# Changing a nanobody against an EthD domain-containing protein

The target was an EthD domain-containing protein from Plicaturopsis crispa FD-325 SS-3.

Target sequence: MSVRTDRVRVVGLVKRKEGISKEEFNRYWVEHGKLFAGLAVVKRNLLKYEQCFVHSDTVRAFGLPAVDYDGIGIVEAESFAKIAEIISDEEFTRIIPQDEEKFLDRAATRPFPLNIATVLDKNVQ

Starting nanobody, numbered sequentially along the chain: QVQLVESGGGLVQAGGSLRLSCVVSGSTGLVILMGWYRQAPGKQRELVAAIKANGKTKYVDSVKGRFTISKDNAKKTVYLQMNSLKPEDTADYFCNLEAYLGPDRNVWGQGTQVTVSS

A model of the two together, with the target as the first chain:
């Protein structure tokens, strides 16, 4: 059992802005993701960017409690310094926070820096 | 929650030096930058120096070459080394922290007074 040294992860527990529907949030977030992924610093520094949307029908079907978040954003990079470069980048700071204000509760959205241990991954050679 | 505490201000003669410290306490999110601002009597608060998470620094023109911002991540502290002080540097100096997400995205300290006498 070993923690990976080749990459780190930040998970964002994402909460939608008050006054918009889940459907509106999902549409905004998808378009936001394209904008984010298109930034030069992001193309340079990120190894992975994924948007995970809460699957409400499955939550209900399994009888799981309602969740306080609308999704999970996943970014991976070689180091947290690479992620710090993204959030400090001039293009990022000019564009991304303003786009987020359209759909994201930025106060309630919580980032979690993480290390990774890959225990099982059938797609890795 | 997140708090910033400045120290190191005081009275100094023109040409002298001071080192300001800003200690961060509490659970910070992803910090974008920390900075020093100042406010002289009757004036608006203005940026003096900032240091980004990536280490890049920025200074207002009037302090370039005289002031240096630095950080010590282990001590959760940001410094402003102020050399060759002039009477026009007299102001209240405030530490600021900007974080990307969370409830504490823009945090200010209470300030520390710097007075430069001629």
């Amino acid at each position: 059992m070993s923690v990976r040294t080749d990459r780190v992860r930040v998970v964002g527990l994402v909460k939608r802005k008050e006054g918009i529907s889940k459907e509106e949030f999902n549409r905004y977030w998808v378009e936001h993701g394209k904008l984010f992924a298109g930034l030069a610093v992001v193309k340079r520094n990120l190894l992975k960017y994924e948007q995970c949307f809460v699957h409400s029908d499955t939550v209900r079907a399994f009888g799981l409690p309602a969740v306080d978040y609308d999704g999970i954003g996943i970014v991976e990079a070689e180091s947290f310094a690479k992620i710090a470069e993204i959030i400090s980048d001039e293009e990022f700071t000019r564009i991304i926070p303003q786009d987020e204000e359209k759909f994201l509760d930025r106060a309630a959205t919580r980032p979690f820096p993480l290390n990774i241990a890959t225990v099982l991954d059938k797609n890795v050679q | 929650q997140v708090q910033l505490v400045e120290s190191g201000g005081g009275l100094v003669q023109a040409g002298g030096s001071l080192r300001l410290s800003c200690v961060v306490s509490g659970s910070t999110g992803l910090v974008i930058l920390m900075g020093w601002y100042r406010q002289a009597p009757g004036k608006q608060r203005e940026l003096v120096a900032a240091i980004k998470a990536n280490g890049k620094t920025k200074y207002v023109d009037s302090v370039k070459g005289r002031f240096t911002i630095s950080k010590d991540n282990a001590k959760k502290t940001v410094y402003l080394q102020m050399n060759s002080l002039k009477p026009e540097d007299t102001a209240d100096y405030f530490c600021n922290l900007e974080a990307y997400l969370g409830p504490d995205r823009n945090v200010w300290g209470q300030g520390t007074q710097v007075t430069v006498s001629s």

All structures and outcomes here were predicted by computation, and none was measured.

## A53F and R105Y

Per the model, A53F with R105Y probably lowered affinity relative to the starting design. In the nanobody's CDR2 loop, A53 had only brushed target A84 and S88, whereas phenylalanine rested against target A81 and A84. In CDR3, R105 had lain against target R106 and A107, and tyrosine moved to target P97.

That removed a pairing of positive charges, but nanobody K52 lost its hold on target S88, and nanobody Y100 its backbone hydrogen bond to target R106. Those losses may have outweighed the gains.

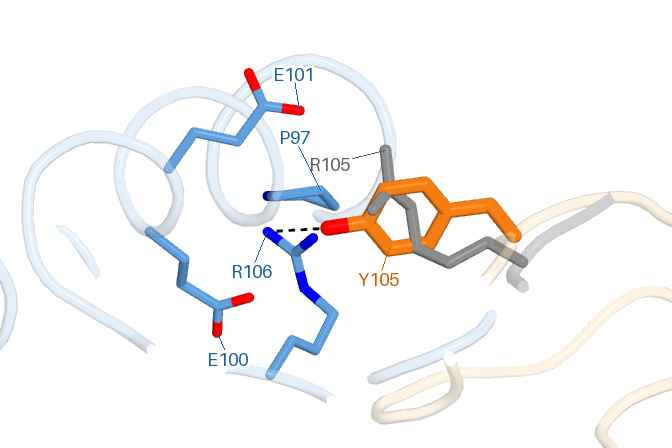
R105Y near target P97, E100, E101 and R106, with the old binder laid onto the new pose, the old side chain gray, the new one orange and target residues blue. Dashes in these pictures mark polar contacts in a single prediction; only those that persist from model to model count as bonds in the text.

## N54Y and Y100R

Of the running best and the N54Y/Y100R mutant, the better predicted binder was the running best, by far. N54 in CDR2 had touched target E85. Y100 in CDR3 had nestled against target I87, F92 and E100, hydrogen bonding to E100 and, through its backbone, to target R106.

The mutant could not be placed reliably on the target. A charged arginine may have suited that partly hydrophobic patch poorly, though either change could have been responsible.

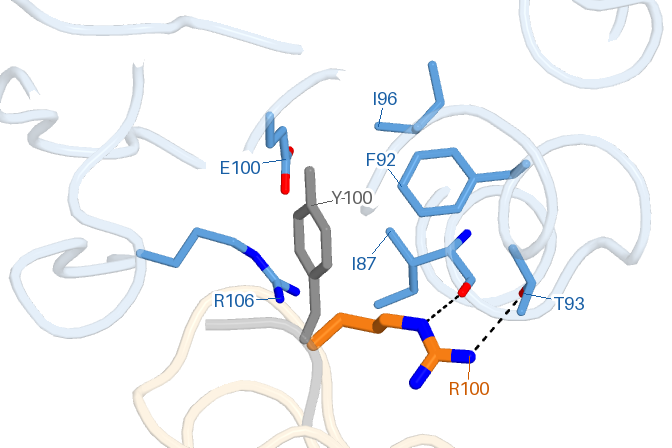
Y100R with target I87, F92, E100 and R106.

## Y100Q

One would expect the Y100Q mutant to bind far more weakly than the running best. This change alone left the model without a convincing complex. Glutamine can form hydrogen bonds but lacks tyrosine's broad nonpolar face, which suggested that covering target I87 and F92 was an important job of this position.

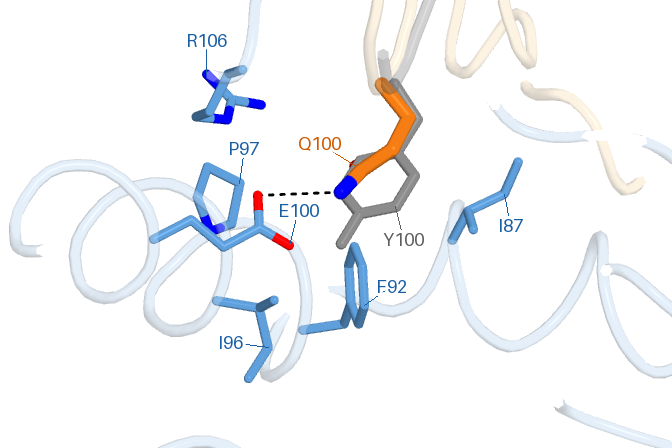
Y100Q with target I87, F92, P97, E100 and R106.

## A53R

Due to A53R, the predicted interaction was severely undermined. Alanine's methyl group had sat at the edge of contact with target A84 and S88, and with arginine no dependable binding arrangement emerged. A long, charged side chain was probably hard to accommodate so close to the target's helix.

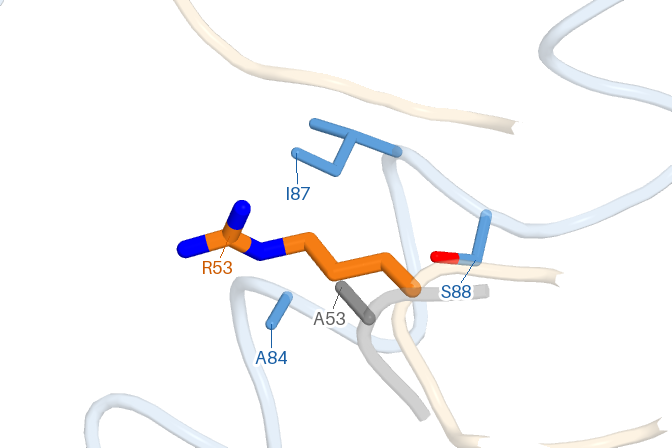
A53R beside target A84, I87 and S88.

## L30G and A53V

According to the model, L30G with A53V probably reduced affinity. L30 in CDR1 had leaned on target P111, while glycine, with no side chain, only grazed target I87. Valine at 53 made firmer contact with target A84, but neighboring nanobody K52 no longer pressed against target S88. Either the lost hydrophobic contact or the extra bulk in CDR2 could have explained the decline.

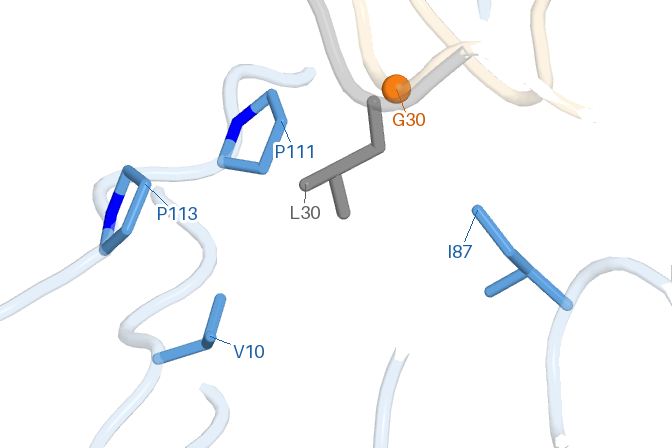
L30G with target V10, I87, P111 and P113.

## N54Q and G102V

Between the running best and the N54Q/G102V mutant, the prediction strongly favored the running best. Nanobody N54 had contacted target E85, and G102 in CDR3 had shared a backbone-to-backbone hydrogen bond with target R106. The mutant's placement was too uncertain to read. Branched valine may have hindered the close backbone approach that glycine allowed, but its effect was not separated from that of N54Q.

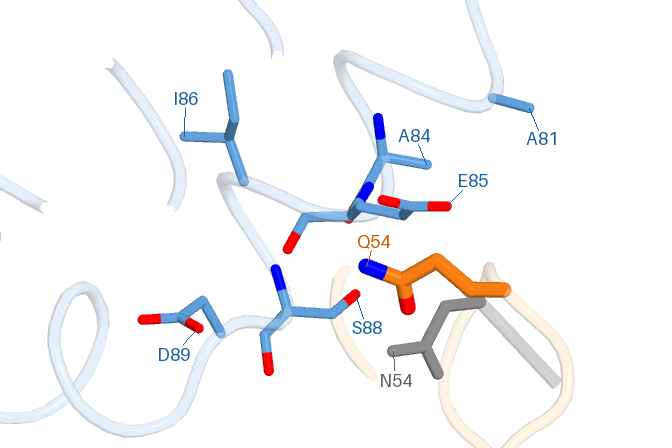
N54Q near target A84, E85, S88 and D89, with the mutant laid onto the earlier design's pose.

## N54D and L101Y

The N54D/L101Y mutant was expected to bind more tightly than the running best. In CDR3, L101 had touched target R106, T109 and P111. Tyrosine kept those contacts, reached target L104 and E100, and hydrogen bonded to E100. A ring tipped with a hydroxyl seemed well matched to a surface with an acidic group at its far end.

Aspartate at 54 stayed against target E85 and added contact with target S88, including a backbone hydrogen bond. Nanobody L30 shifted from target P111 to I87, nanobody A53 also met target I87, and nanobody Y100 reached target P97. Neither change could be credited alone, and both were carried forward as the new running best.

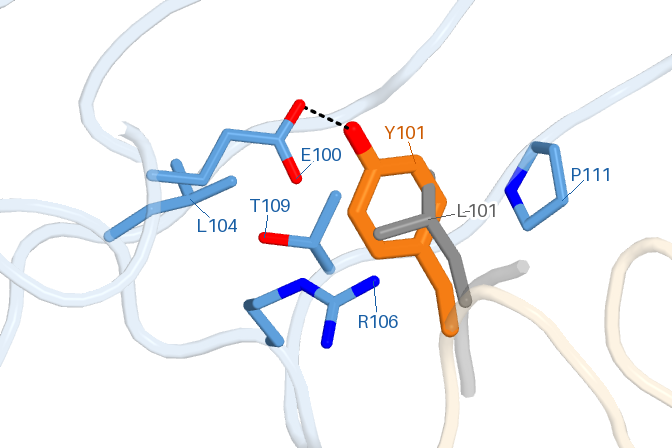
L101Y with target E100, L104, R106, T109 and P111.

## D54M and Y101Q

With D54M and Y101Q, the modelled interaction was greatly weakened. Nanobody D54 had engaged target E85 and S88, and Y101 had stretched from target E100 to P111. No trustworthy structure showed what replaced these contacts. Methionine put a longer, nonpolar chain beside polar residues, and glutamine gave up the ring's flat surface, so both were plausible causes.

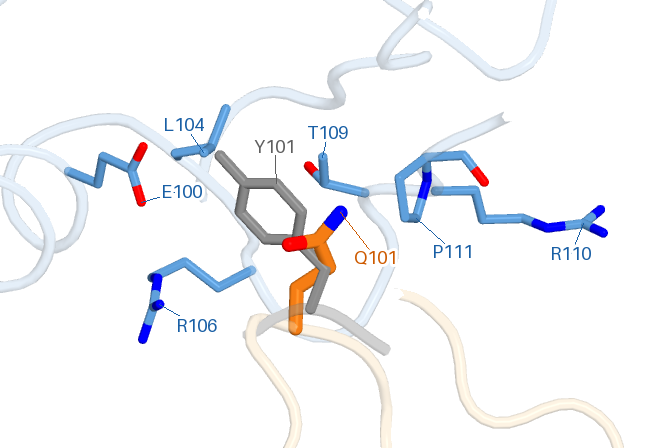
Y101Q near target E100, R106, T109 and P111, with the mutant laid onto the earlier design's pose.

## G102W

Per the model, G102W probably lowered affinity sharply. Glycine had held its backbone against that of target R106, and the tryptophan mutant found no well-defined position. As a lone change, this pointed to a need for glycine's small size or its unusual backbone freedom.

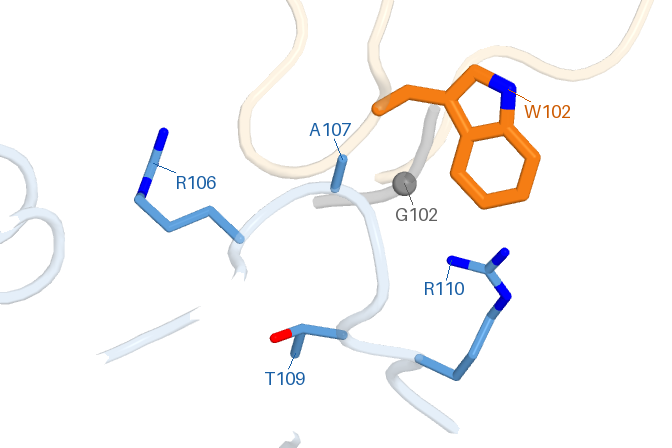
G102W beside target R106, A107, T109 and R110.

## Y101T

Of the running best and the Y101T mutant, the running best was much the better predicted binder. Threonine kept only the contact with target T109, losing the hydrogen bond to target E100 and the packing against E100, L104, R106 and P111. Nanobody L30 swung back from target I87 to P111, and nanobody A53 gained a backbone hydrogen bond to target S88. These adjustments apparently could not make up for a side chain too short to span the site.

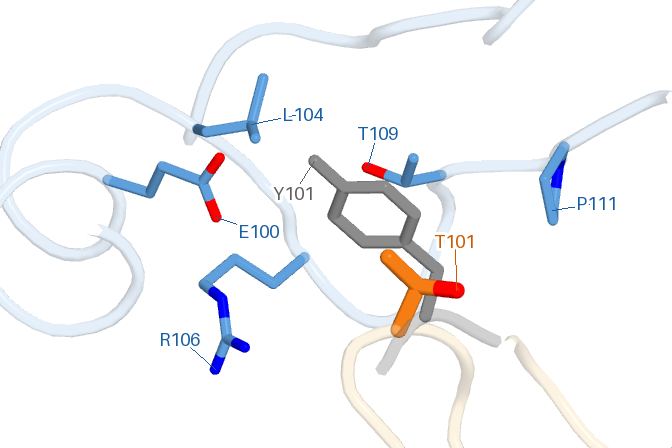
Y101T with target E100, L104, R106, T109 and P111.

## K52L and Y101N

One would expect much weaker binding from the K52L/Y101N mutant than from the running best. K52 in CDR2 had lain along target S88 and hydrogen bonded to its backbone, a bond leucine's side chain cannot make. Asparagine at 101 lacked tyrosine's reach toward target E100. The model gave no credible complex, and the cost of each change remained unknown.

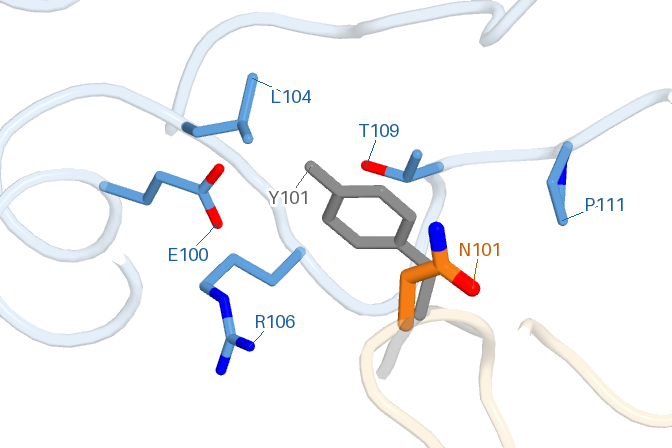
Y101N with target E100, L104, R106, T109 and P111.

## I32Q

Due to I32Q, the predicted interaction was reinforced. Isoleucine in CDR1 had merely skimmed target I87 and S88. Glutamine hydrogen bonded to the backbone of target I87, and nanobody A53 gained a backbone hydrogen bond to target S88. An amide probably served better here because the available partner was polar backbone, even though it belonged to a hydrophobic residue. I32Q joined the running best.

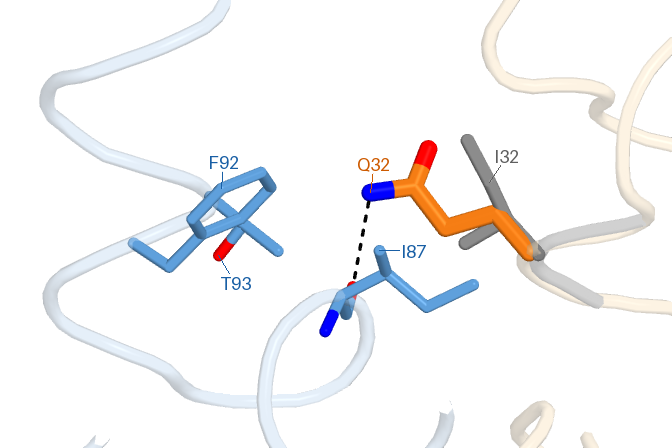
I32Q near target I87, F92 and T93.

## A99L and P103E

The model indicated that A99L with P103E, both in CDR3, probably lowered affinity. Neither residue at 99 made lasting contact with the target, and both residues at 103 only brushed target A107.

Elsewhere, nanobody R105 gained a salt bridge with target E101, but nanobody Y101 lost packing against target E100 and L104, as did nanobody A53 against target A84. The changed residues' own contacts did not explain the result, which may have reflected an altered loop shape.

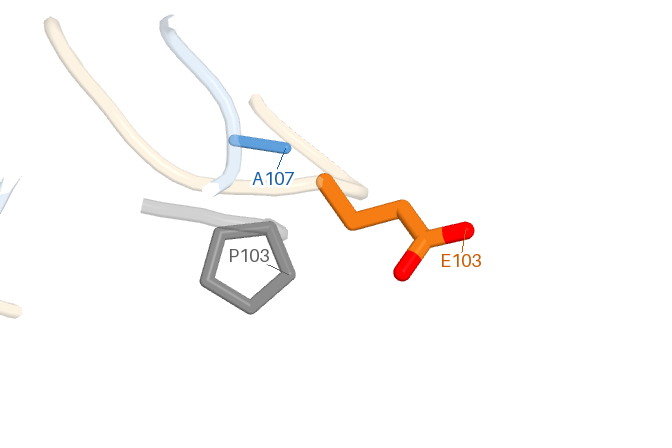
P103E beside target A107.

## G29I and G102Y

Between the running best and the G29I/G102Y mutant, the better computed binder was the running best, by a wide margin. G29 in CDR1 had been just within reach of target P111, and nanobody G102 had bonded to the backbone of target R106. The mutant had no clear binding geometry. A ring at 102 may have caused the same trouble as tryptophan, although G29I could have contributed.

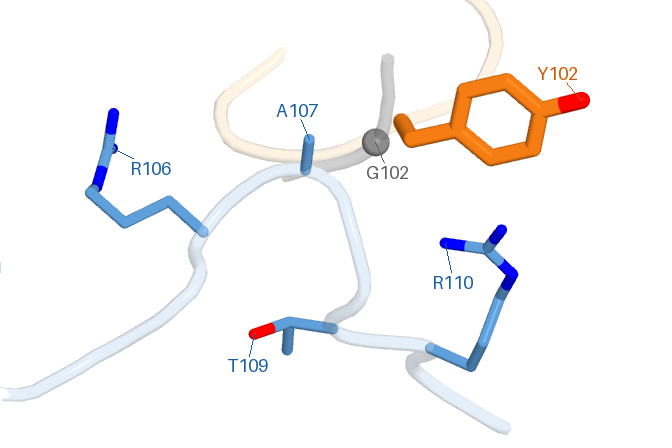
G102Y beside target R106, A107, T109 and R110.

## D54L and Y101R

The D54L/Y101R mutant was expected to bind far more weakly than the running best. The model could not settle on a complex, so the new contacts were unknown. Leucine brought a greasy side chain to where aspartate had met target E85 and S88. Arginine might in principle have paired with tyrosine's partner, target E100, but it would also have put positive charge beside target R106.

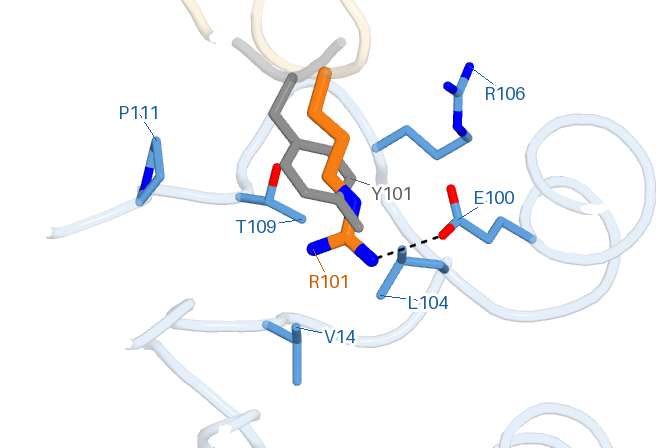
Y101R with target E100, L104, R106, T109 and P111.

## L30M and Y100L

With L30M and Y100L, the modelled interaction was strengthened. Leucine at 30 had contacted target I87, while the longer, flexible methionine reached both I87 and P111. Leucine at 100 gave up tyrosine's contacts with target P97 and E100, hydrogen bond included, but settled against target I87 and F92 and kept the backbone bond to target R106. Nanobody D54 gained contact with target A84, and nanobody Y101 lost target L104.

Read alongside Y100Q, this suggested that position 100 needed nonpolar surface more than a side-chain hydrogen bond. The gain belonged to the pair, and both changes entered the running best.

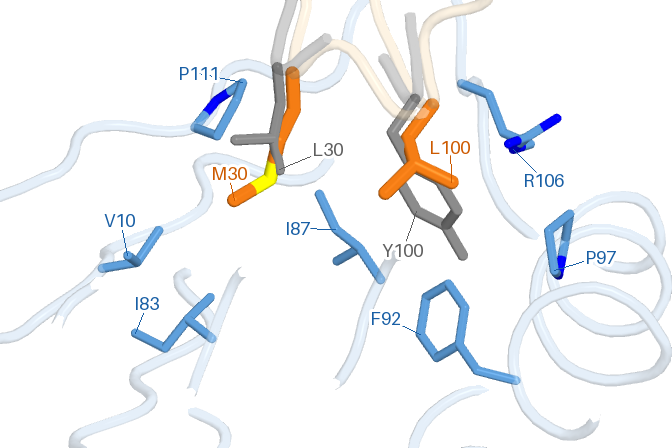
Y100L and L30M with target I87, F92, P97, R106 and P111.

## Y101K and G102S

Per the model, Y101K with G102S probably cut affinity steeply. Nanobody Y101 had hydrogen bonded to target E100 and covered target R106, T109 and P111, with nanobody G102 securing the adjacent backbone. The mutant yielded no reliable placement. Lysine's charge near target R106, the missing ring and the loss of glycine could each have played a part.

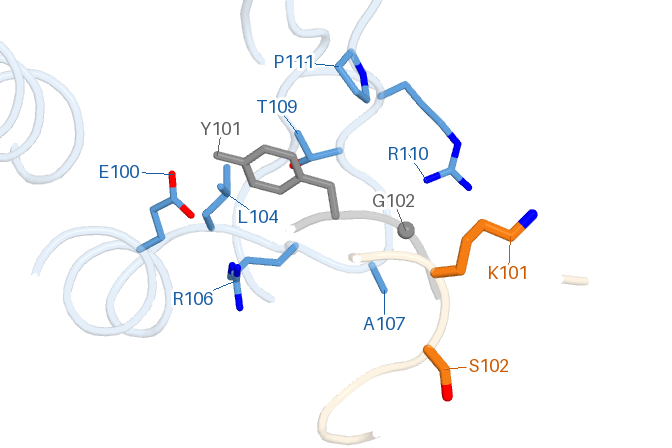
Y101K and G102S near target E100, R106, A107, T109 and P111, with the mutant laid onto the earlier design's pose.

## The final design

The overall best carried L30M, I32Q, N54D, Y100L and L101Y, and was predicted to bind far better than the starting nanobody, with a confidently modelled interface.

Final sequence: QVQLVESGGGLVQAGGSLRLSCVVSGSTGMVQLMGWYRQAPGKQRELVAAIKADGKTKYVDSVKGRFTISKDNAKKTVYLQMNSLKPEDTADYFCNLEALYGPDRNVWGQGTQVTVSS

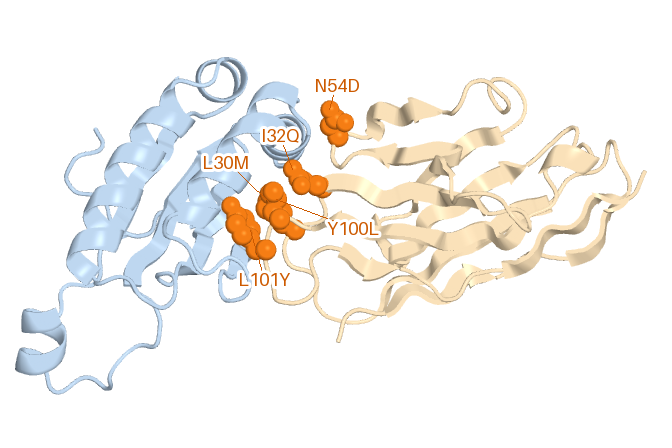
The whole final complex, with the target pale blue, the nanobody pale orange and side chains that differ from the start as orange spheres.

## What this target wants from a binder

In CDR3, the predictions favored a hydrophobic residue at 100 against target I87 and F92, a tyrosine at 101 spanning target E100 to P111, and a glycine at 102 bonding to the backbone of target R106.

In CDR1, they favored methionine at 30 bridging target I87 and P111, and glutamine at 32 bonding to the backbone of I87. In CDR2, K52, a small A53 and D54 all hydrogen bonded to target S88. The preferences at 30, 52 and 54 were less certain, because those positions were never changed alone.

The predictions argued against glutamine or arginine at 100, nonaromatic polar or positively charged residues at 101, and added bulk at 53 or 102. The clearest warnings came from the single changes A53R, Y100Q, Y101T and G102W.